# Side-chain swaps in a minibinder against a Streptomycetaceae N-acetyltransferase

Target, an N-acetyltransferase from Streptomycetaceae (possibly a single domain): MRIEIRQVEAGDWLRMKELRLRALADPVSEVAFGELYEDAVGYPDDVWRDRVHRTRTGEVAATFVAVDADGTWVGMVTGVVEPVGEETLEVPQVHLVGMYVVPEFRGAGVAEPLVGAFLDWVWERPEDVQRVRLWVHGENRRAEGFYRRLGFVPDGGTMPFRSALAHRMLLARPARSARRNGHL

Starting minibinder, 63 residues: MKLKLIKIGYMKIKNSDKEIVGLIFQDEEKKDKYYIGYLKYDRKEKKIVDSLKPFDLNEYLFN

Computed backbone of the complex, before any changes:
């Protein structure tokens, strides 16, 4: 089965809304997402249009989607540019958020090329982005293992998340002669 | 809702007179709530050339 990876466009707001709501309703949301389904399901459509709008230019955010041969969205990931952070160390970075693959495609080789396209976007940016960061719930061992295989490493940072701790993981900008590759 | 600006940062755009400026706001009543806004600033013209409304930082803190 062929999977296309592309950046979300302005006309995609309804499909993005539908996949995001599906992700928030998925039982994995308890260890994956801070946003709640019961809040998001009530958002006006202009909220979803605004989310796509800020990803459309690619200047402060971008969303990548995995699309199957039938045109069904099966995975999504978002990058957010962070000139400042909540951490004590303030470096230019991109925050990886909203990573989701639908249950039918988990373990089917969708997540790796999806994050690969996101990383290409990060490292090709004209800003001097120094690293990618993410937070992973301490009980989400599957996600942690996945990010470790892609080269992310914990740095010891933690924050509260749903009665537990989320752990920060970082991926440093590769050396200038190295090509980042979405086939890890 | 009243917001207090607590942090400013920047990210240079290579080979450009423009930069991205990030702004972190804290809700004055709900002190555990934070928002992030973005500006695009032109250093040569010394003016803001684009901006986005602040939005809830928690939307973007977890994955």
């Amino acid at each position: 089965m062929r999977i296309e990876i592309r950046q979300v466009e302005a006309g995609d707001w309804l499909r993005m809304k539908e996949l995001r709501l599906r992700a928030l309703a998925d039982p994995v949301s308890e260890v994956a997402f801070g946003e709640l389904y019961e809040d998001a399901v009530g958002y006006p459509d202009d909220v979803w249009r605004d989310r796509v709008h800020r990803t459309r230019t690619g200047e402060v955010a971008a969303t990548f989607v995995a699309v199957d041969a039938d045109g069904t969205w099966v995975g999504m990931v978002t990058g957010v540019v962070e000139p400042v952070g909540e951490e004590t160390l303030e470096v230019p970075q991109v925050h990886l958020v909203g990573m989701y693959v639908v249950p039918e495609f988990r373990g089917a080789g969708v997540a790796e090329p999806l994050v690969g396209a996101f990383l290409d976007w990060v490292w090709e940016r004209p800003e001097d982005v120094q690293r990618v960061r993410l937070w992973v719930h301490g009980e989400n061992r599957r996600a942690e293992g996945f990010y470790r295989r892609l080269g992310f490493v914990p740095d010891g940072g933690t924050m509260p998340f749903r009665s537990a701790l989320a752990h920060r993981m970082l991926l440093a900008r590769p050396a200038r002669s190295a090509r980042r590759n979405g086939h890890l | 809702m009243k917001l207090k600006l607590i942090k400013i940062g920047y990210m240079k755009i290579k080979n450009s007179d423009k930069e991205i400026v990030g702004l972190i706001f804290q809700d004055e009543e709900k002190k555990d709530k934070y928002y992030i806004g973005y500006l695009k600033y032109d250093r040569k013209e010394k003016k803001i050339v684009d901006s986005l409304k602040p939005f809830d930082l928690n939307e973007y803190l977890f994955n």

The target site spanned strands, helices and loops. It included an acidic and hydrophobic stretch from Val80 to Glu87, a loop from Arg125 to Asp128, and the nonpolar side chains Trp135, Met159 and Phe161.

All structures and binding effects here were computed, and no binder was made or assayed. Each round applied swaps to the baseline, the best binder up to that point.

## 1. Positions 57 and 62

The first swaps were leucine 57 to lysine and phenylalanine 62 to tryptophan, both in loop. The starting binder could not be placed reliably on the target, so neither had known partners. The variant underperformed in silico, and its placement was also uncertain.

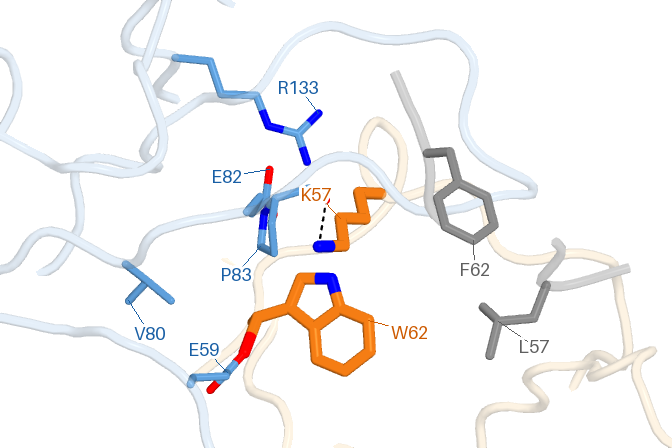
Leucine 57 to lysine and phenylalanine 62 to tryptophan near target Glu59, Glu82 and Arg133, with the old binder overlaid on the new pose (old side chains gray, new orange, target blue). Dashes in these pictures mark polar contacts in a single prediction; a bond that most other predictions lack is treated as absent in the text.

## 2. Positions 22 and 40

Glycine 22 to phenylalanine and lysine 40 to tryptophan altered strands 2 and 3, where no contacts were established. The prediction was essentially unchanged. The added aromatic bulk did not settle the pose and was not retained.

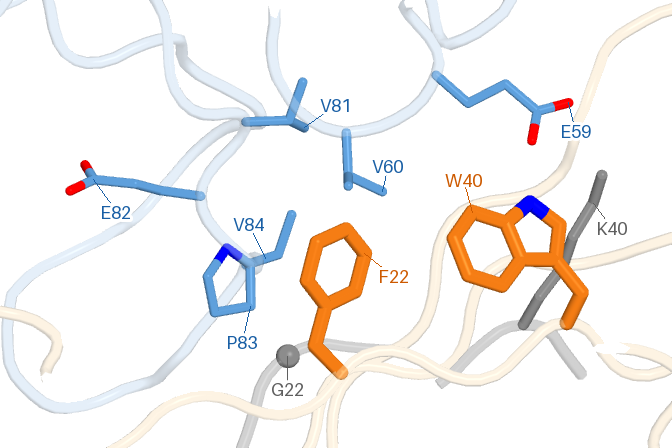
Glycine 22 to phenylalanine and lysine 40 to tryptophan, with target Glu59, Val60 and Pro83.

## 3. Positions 38, 57 and 62

Tyrosine 38 to arginine, in strand 3, accompanied leucine 57 to alanine and phenylalanine 62 to tryptophan, all without known partners. A predicted loss followed, with no dependable pose to explain it.

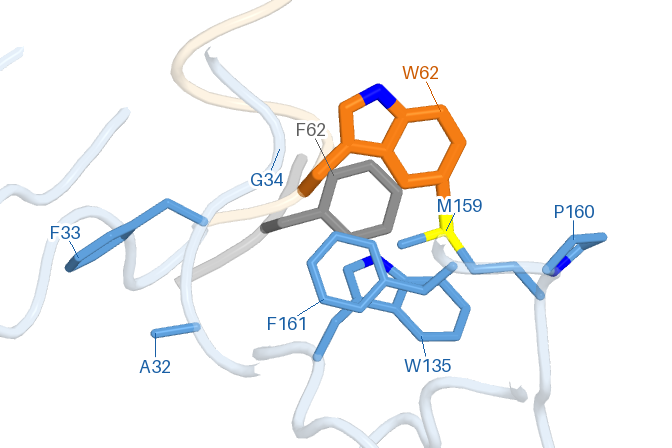
Phenylalanine 62 to tryptophan, with target Phe33, Trp135 and Phe161.

## 4. Positions 34 and 50

Tyrosine 34 to glycine and aspartate 50 to valine changed strands 3 and 4, again at undefined contacts. The variant underperformed in silico and remained unplaced. Glycine often destabilizes strands, which may have contributed.

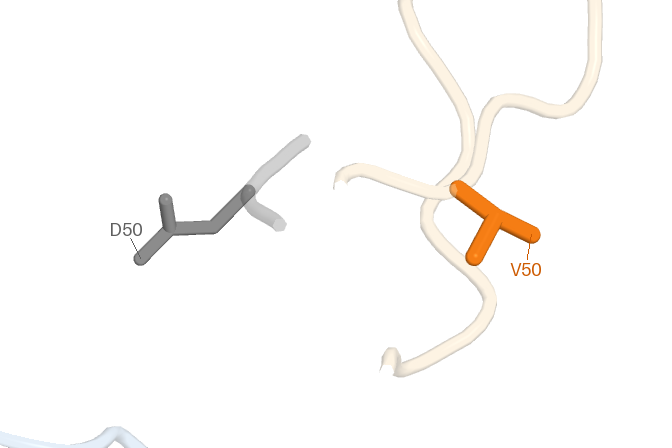
Aspartate 50 to valine, with the old binder overlaid on the new pose and no target residue close enough to draw.

## 5. Positions 40 and 61

Lysine 40 to arginine was paired with leucine 61 to glutamine, in loop; neither had an assignable partner. The result was a predicted loss that the uncertain pose could not explain. The starting sequence remained the baseline.

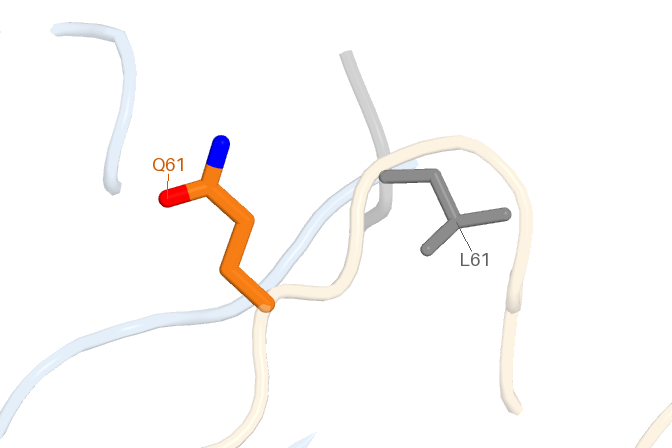
Leucine 61 to glutamine, with the old binder overlaid on the new pose and no target residue within drawing range.

## 6. Positions 30 and 36

Lysine 30 to asparagine, in a loop, came with isoleucine 36 to arginine, in strand 3, both lacking defined contacts. The pair outperformed the baseline in silico and was kept. The binder now had a discernible pose, with Arg36 forming salt bridges to target Glu82 and Glu86, while Asn30 made no lasting contact. Charge pairing plausibly anchored the strand, although neither swap was tried alone.

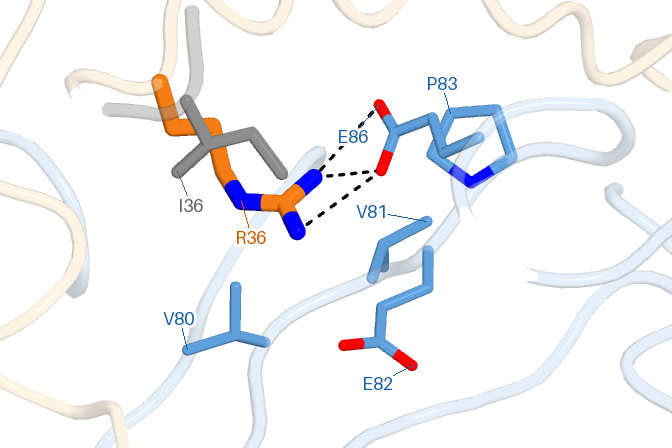
Isoleucine 36 to arginine, with target Glu82, Pro83 and Glu86.

## 7. Positions 36 and 52

Arginine 36 to tyrosine was combined with leucine 52 to arginine, in strand 4. Arg36 had bridged the two glutamates, and Leu52 had grazed target His53, Arg54 and Val60. The modelled interface deteriorated, and the pose became unreliable again. Losing the salt bridges, or bringing positive charge near target Arg54, could have been responsible.

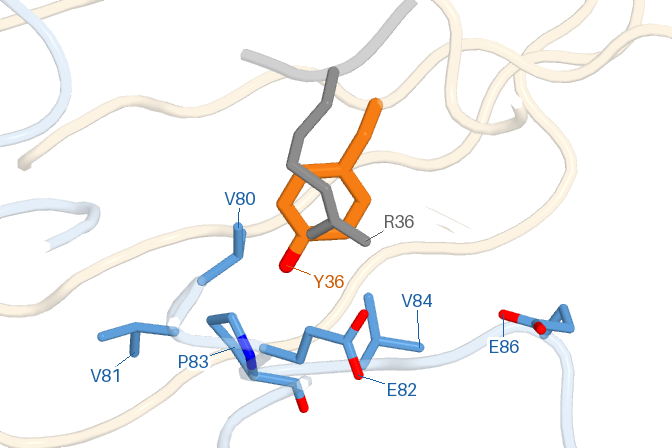
Arginine 36 to tyrosine, with target Glu82, Val84 and Glu86.

## 8. Position 38

The sole swap was tyrosine 38 to arginine. The ring had rested against target Val60 and Pro83, and the residue had hydrogen-bonded to the Val81 backbone. The predicted loss was large, and no trustworthy pose survived. Despite nearby acidic residues, this spot apparently needed a ring covering nonpolar surface more than another charge.

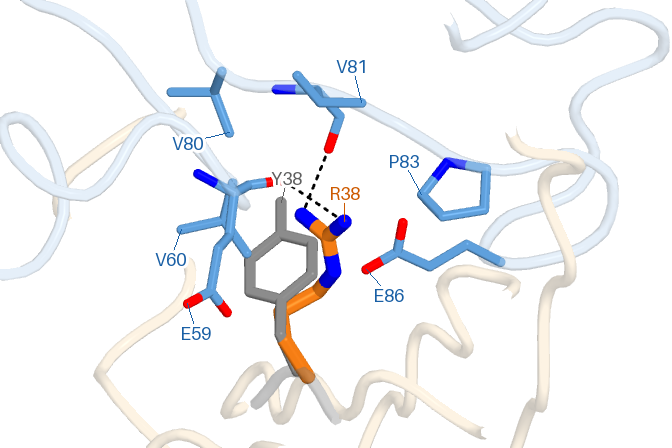
Tyrosine 38 to arginine, with target Val60, Val81 and Pro83.

## 9. Position 55

Phenylalanine 55 to tyrosine added a hydroxyl to a loop residue lying against target Arg54. This gave a predicted gain and entered the baseline. Tyr55 kept that contact, and binder Tyr60 newly met target Arg20. A more polar ring may suit the charged surroundings, though no new hydrogen bond accounted for the gain.

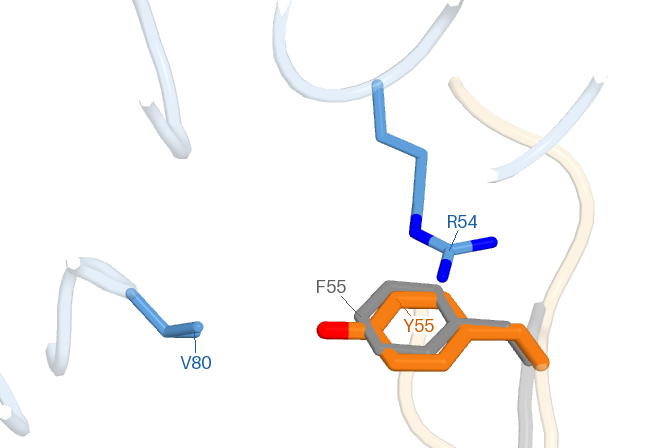
Phenylalanine 55 to tyrosine, with target Arg54 and Val80.

## 10. Positions 11, 12 and 62

The swaps were methionine 11 to tyrosine and lysine 12 to glutamine, in strand 1, and phenylalanine 62 to histidine. On the target, Met11 had contacted Val81, Pro83, Pro92 and Glu127, Lys12 had brushed Pro126 and Glu127, and Phe62 had occupied a patch including Phe33, Trp135, Met159 and Phe161.

The variant underperformed in silico. It adopted a different pose, with Tyr11 and Gln12 against the target's N-terminal residues, including Ile3 and Ile5, and His62 disengaged. Altering two hydrophobic anchors at once probably undermined the earlier arrangement.

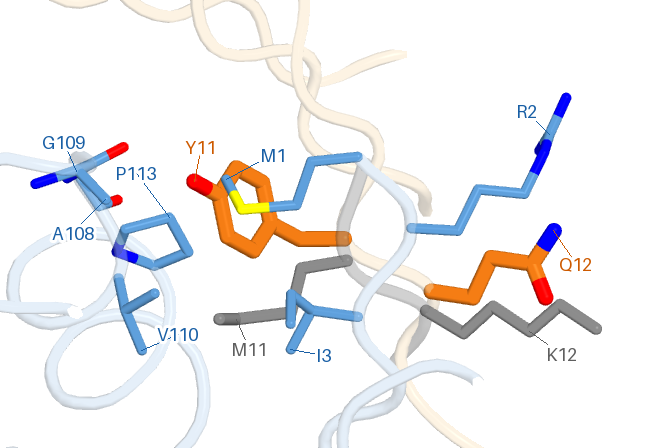
Methionine 11 to tyrosine and lysine 12 to glutamine near target Met1, Ile3 and Pro113, with the old binder overlaid on the new pose.

## 11. Positions 14 and 20

Lysine 14 to arginine, in a loop, was joined by isoleucine 20 to leucine, in strand 2. Lys14 had lain against target Pro126, sharing a backbone hydrogen bond, and Ile20 had touched Val60 and Glu127.

The modelled interface improved, and both swaps were carried forward. Arg14 preserved the Pro126 contacts and added a salt bridge to target Asp128, while Leu20 exchanged Glu127 for Pro83. Arginine's reach and leucine's more nonpolar partner may both have helped, even though binder Arg36 now approached the like-charged target Arg133.

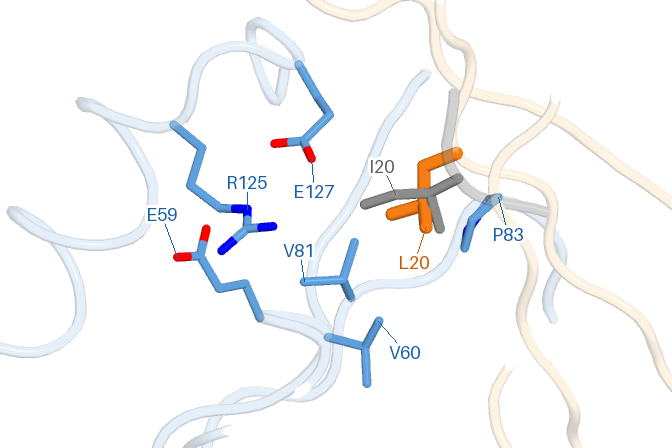
Isoleucine 20 to leucine, with target Val60, Pro83 and Glu127.

## 12. Positions 14, 60 and 62

This round made three loop swaps: arginine 14 to lysine, tyrosine 60 to phenylalanine and phenylalanine 62 to leucine. Arg14 had engaged target Pro126 and Asp128, and Tyr60 had touched Val80 and Val97. Phe62 had covered Trp135, Met159, Phe161 and Ala166, with a backbone hydrogen bond to Gly34.

Together they produced a predicted loss. Phe60 kept both valines and gained a hydrogen bond from its backbone to target His95. However, Lys14 missed Asp128, and the smaller Leu62 lost Met159, Ala166 and the Gly34 bond, either of which could explain the result.

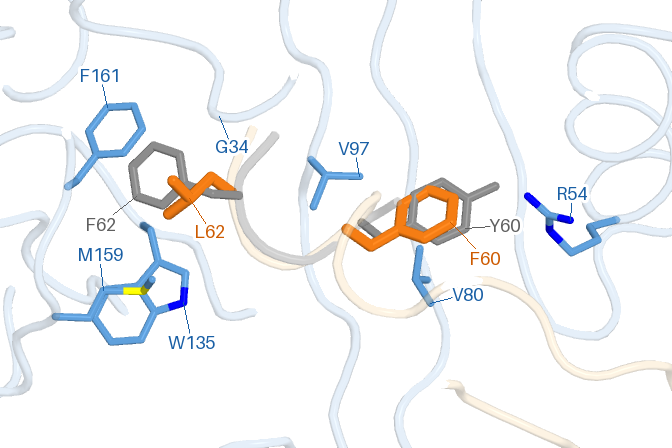
Phenylalanine 62 to leucine and tyrosine 60 to phenylalanine, with target Val80, Val97, Trp135 and Phe161.

## 13. Positions 14, 22 and 52

Arginine 14 to lysine recurred with glycine 22 to phenylalanine and leucine 52 to isoleucine. Arg14 had held target Pro126 and Asp128, Gly22 had skimmed Pro83 and Val84, and Leu52 had leaned on Arg54.

The modelled interface deteriorated. Ile52 stayed on Arg54 and Phe22 reached Val60 and Pro83, but the pose shifted. Lys14 only grazed Pro126, binder Lys7 lost target Val84 and Glu86, and Leu20 left Pro83. The new ring may have crowded its neighbours, compounding the lost salt bridge.

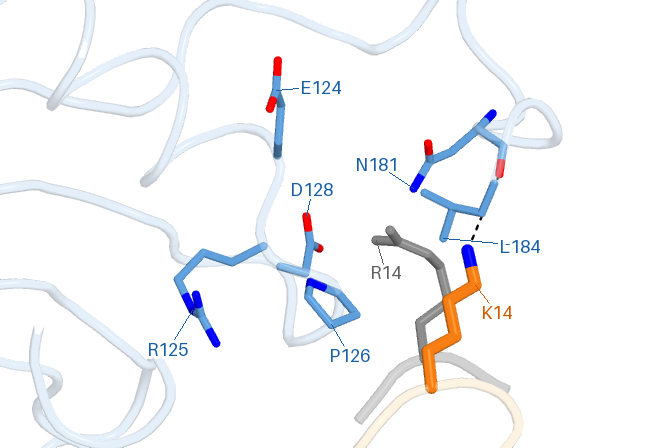
Arginine 14 to lysine, with target Arg125, Pro126 and Asp128.

## 14. Positions 10 and 38

Tyrosine 10 to histidine, in strand 1, was paired with tyrosine 38 to serine. Tyr10 had only brushed target Pro83, whereas Tyr38 had covered Val60, Val81 and Pro83. The variant underperformed in silico by a wide margin. His10 kept the marginal contact, but Ser38 made only a hydrogen bond to the target Thr57 backbone. As in round 8, removing this ring was the likely cause.

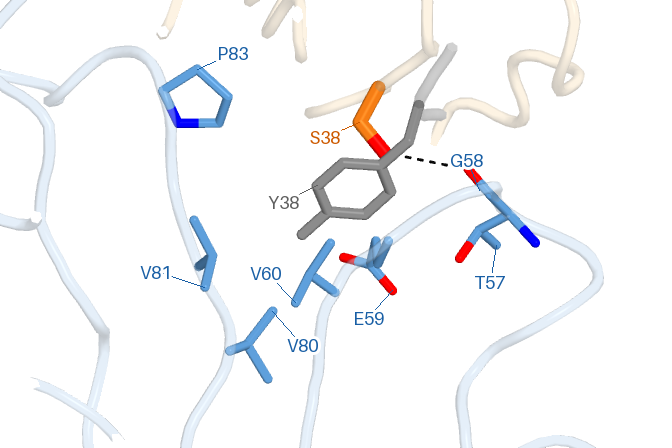
Tyrosine 38 to serine, with target Thr57, Val60, Val81 and Pro83.

## 15. Position 34

Tyrosine 34 to phenylalanine removed a hydroxyl from a residue with no persistent target contact. The prediction hardly moved, and the baseline stood. Phe34 likewise stayed off the target, suggesting that the hydroxyl mattered little.

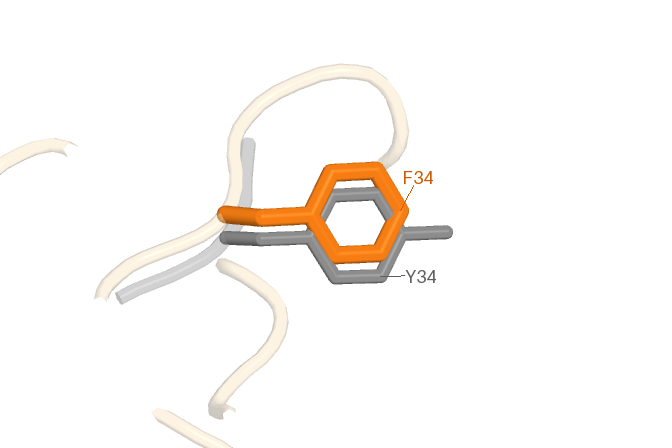
Tyrosine 34 to phenylalanine, with no target residue near enough to show.

## 16. Positions 23, 24 and 36

Leucine 23 to isoleucine and isoleucine 24 to leucine, in strand 2, accompanied arginine 36 to tryptophan. Leu23 had grazed target Val84 and Ile24 had rested on it. Arg36 had paired with Glu82 and hydrogen-bonded to the Val84 backbone.

A large predicted loss resulted. Positions 23 and 24 lost contact, and Trp36 lay against Glu82 and Pro83 without either polar bond. Binder Tyr38 also lost its packing against Val81. The hold on this stretch seemed to loosen at several points, so no single swap could be blamed.

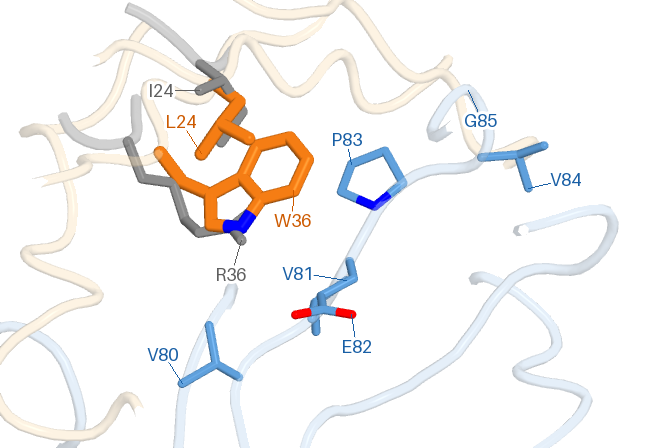
Arginine 36 to tryptophan and isoleucine 24 to leucine, with target Glu82, Pro83 and Val84.

## 17. Positions 18, 19 and 52

Lysine 18 to isoleucine and glutamate 19 to leucine, in strand 2, came with leucine 52 to isoleucine. Only Leu52 had a steady partner, target Arg54. The combination outperformed the baseline in silico and was adopted. Ile52 now met target Val60, a natural hydrophobic match, while Ile18 and Leu19 stayed off the interface and may have stabilized their strand. Since Ile52 had also featured in the loss of round 13, its own contribution remained unresolved.

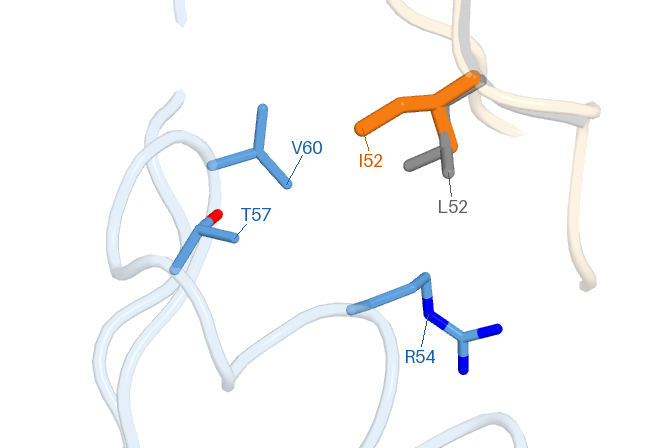
Leucine 52 to isoleucine, with target Arg54, Thr57 and Val60.

## What the target favors

The best design came from round 17. It far outperformed the start in silico and had a confidently predicted interface.

Final sequence: MKLKLIKIGYMKIRNSDILLVGLIFQDEENKDKYYRGYLKYDRKEKKIVDSIKPYDLNEYLFN

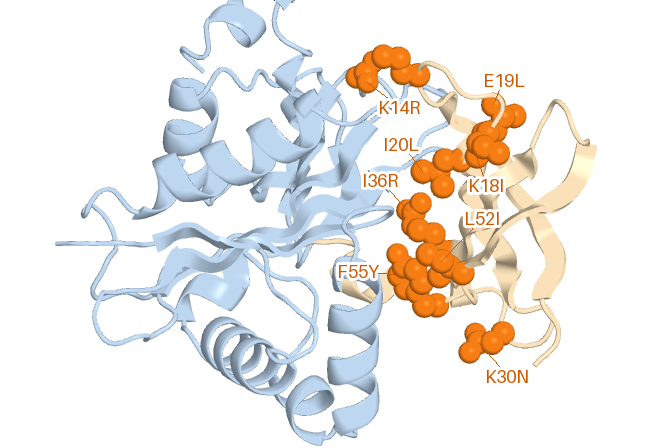
The final complex, with the target pale blue, the binder pale orange and side chains differing from the start as orange spheres.

The predictions favored nonpolar coverage of target Val60, Val81, Pro83 and Val84. Binder Tyr38 had the clearest support, offering both a ring and a hydrogen bond to the target backbone. Aliphatic Met11, Leu20, Ile24 and Ile52 surrounded it. Farther along the binder, tyrosine was preferred at position 55 against target Arg54, and Phe62 covered Met159 and Phe161.

Charge was favored where it had a partner: arginine at binder position 36 for target Glu82, and at 14 for Asp128, though both were only tested alongside other swaps. In the final model, binder Lys40 also paired with target Glu59, binder Glu59 with target Arg51 and Arg54, and binder Lys7 bonded to the target backbone from Gly85 to Glu87.

The predictions argued most strongly against a charged or small residue at position 38. More tentatively, they disfavored aromatics at 36, lysine at 14, replacing Phe62, and added bulk at 11 or, once the binder was docked, at 22.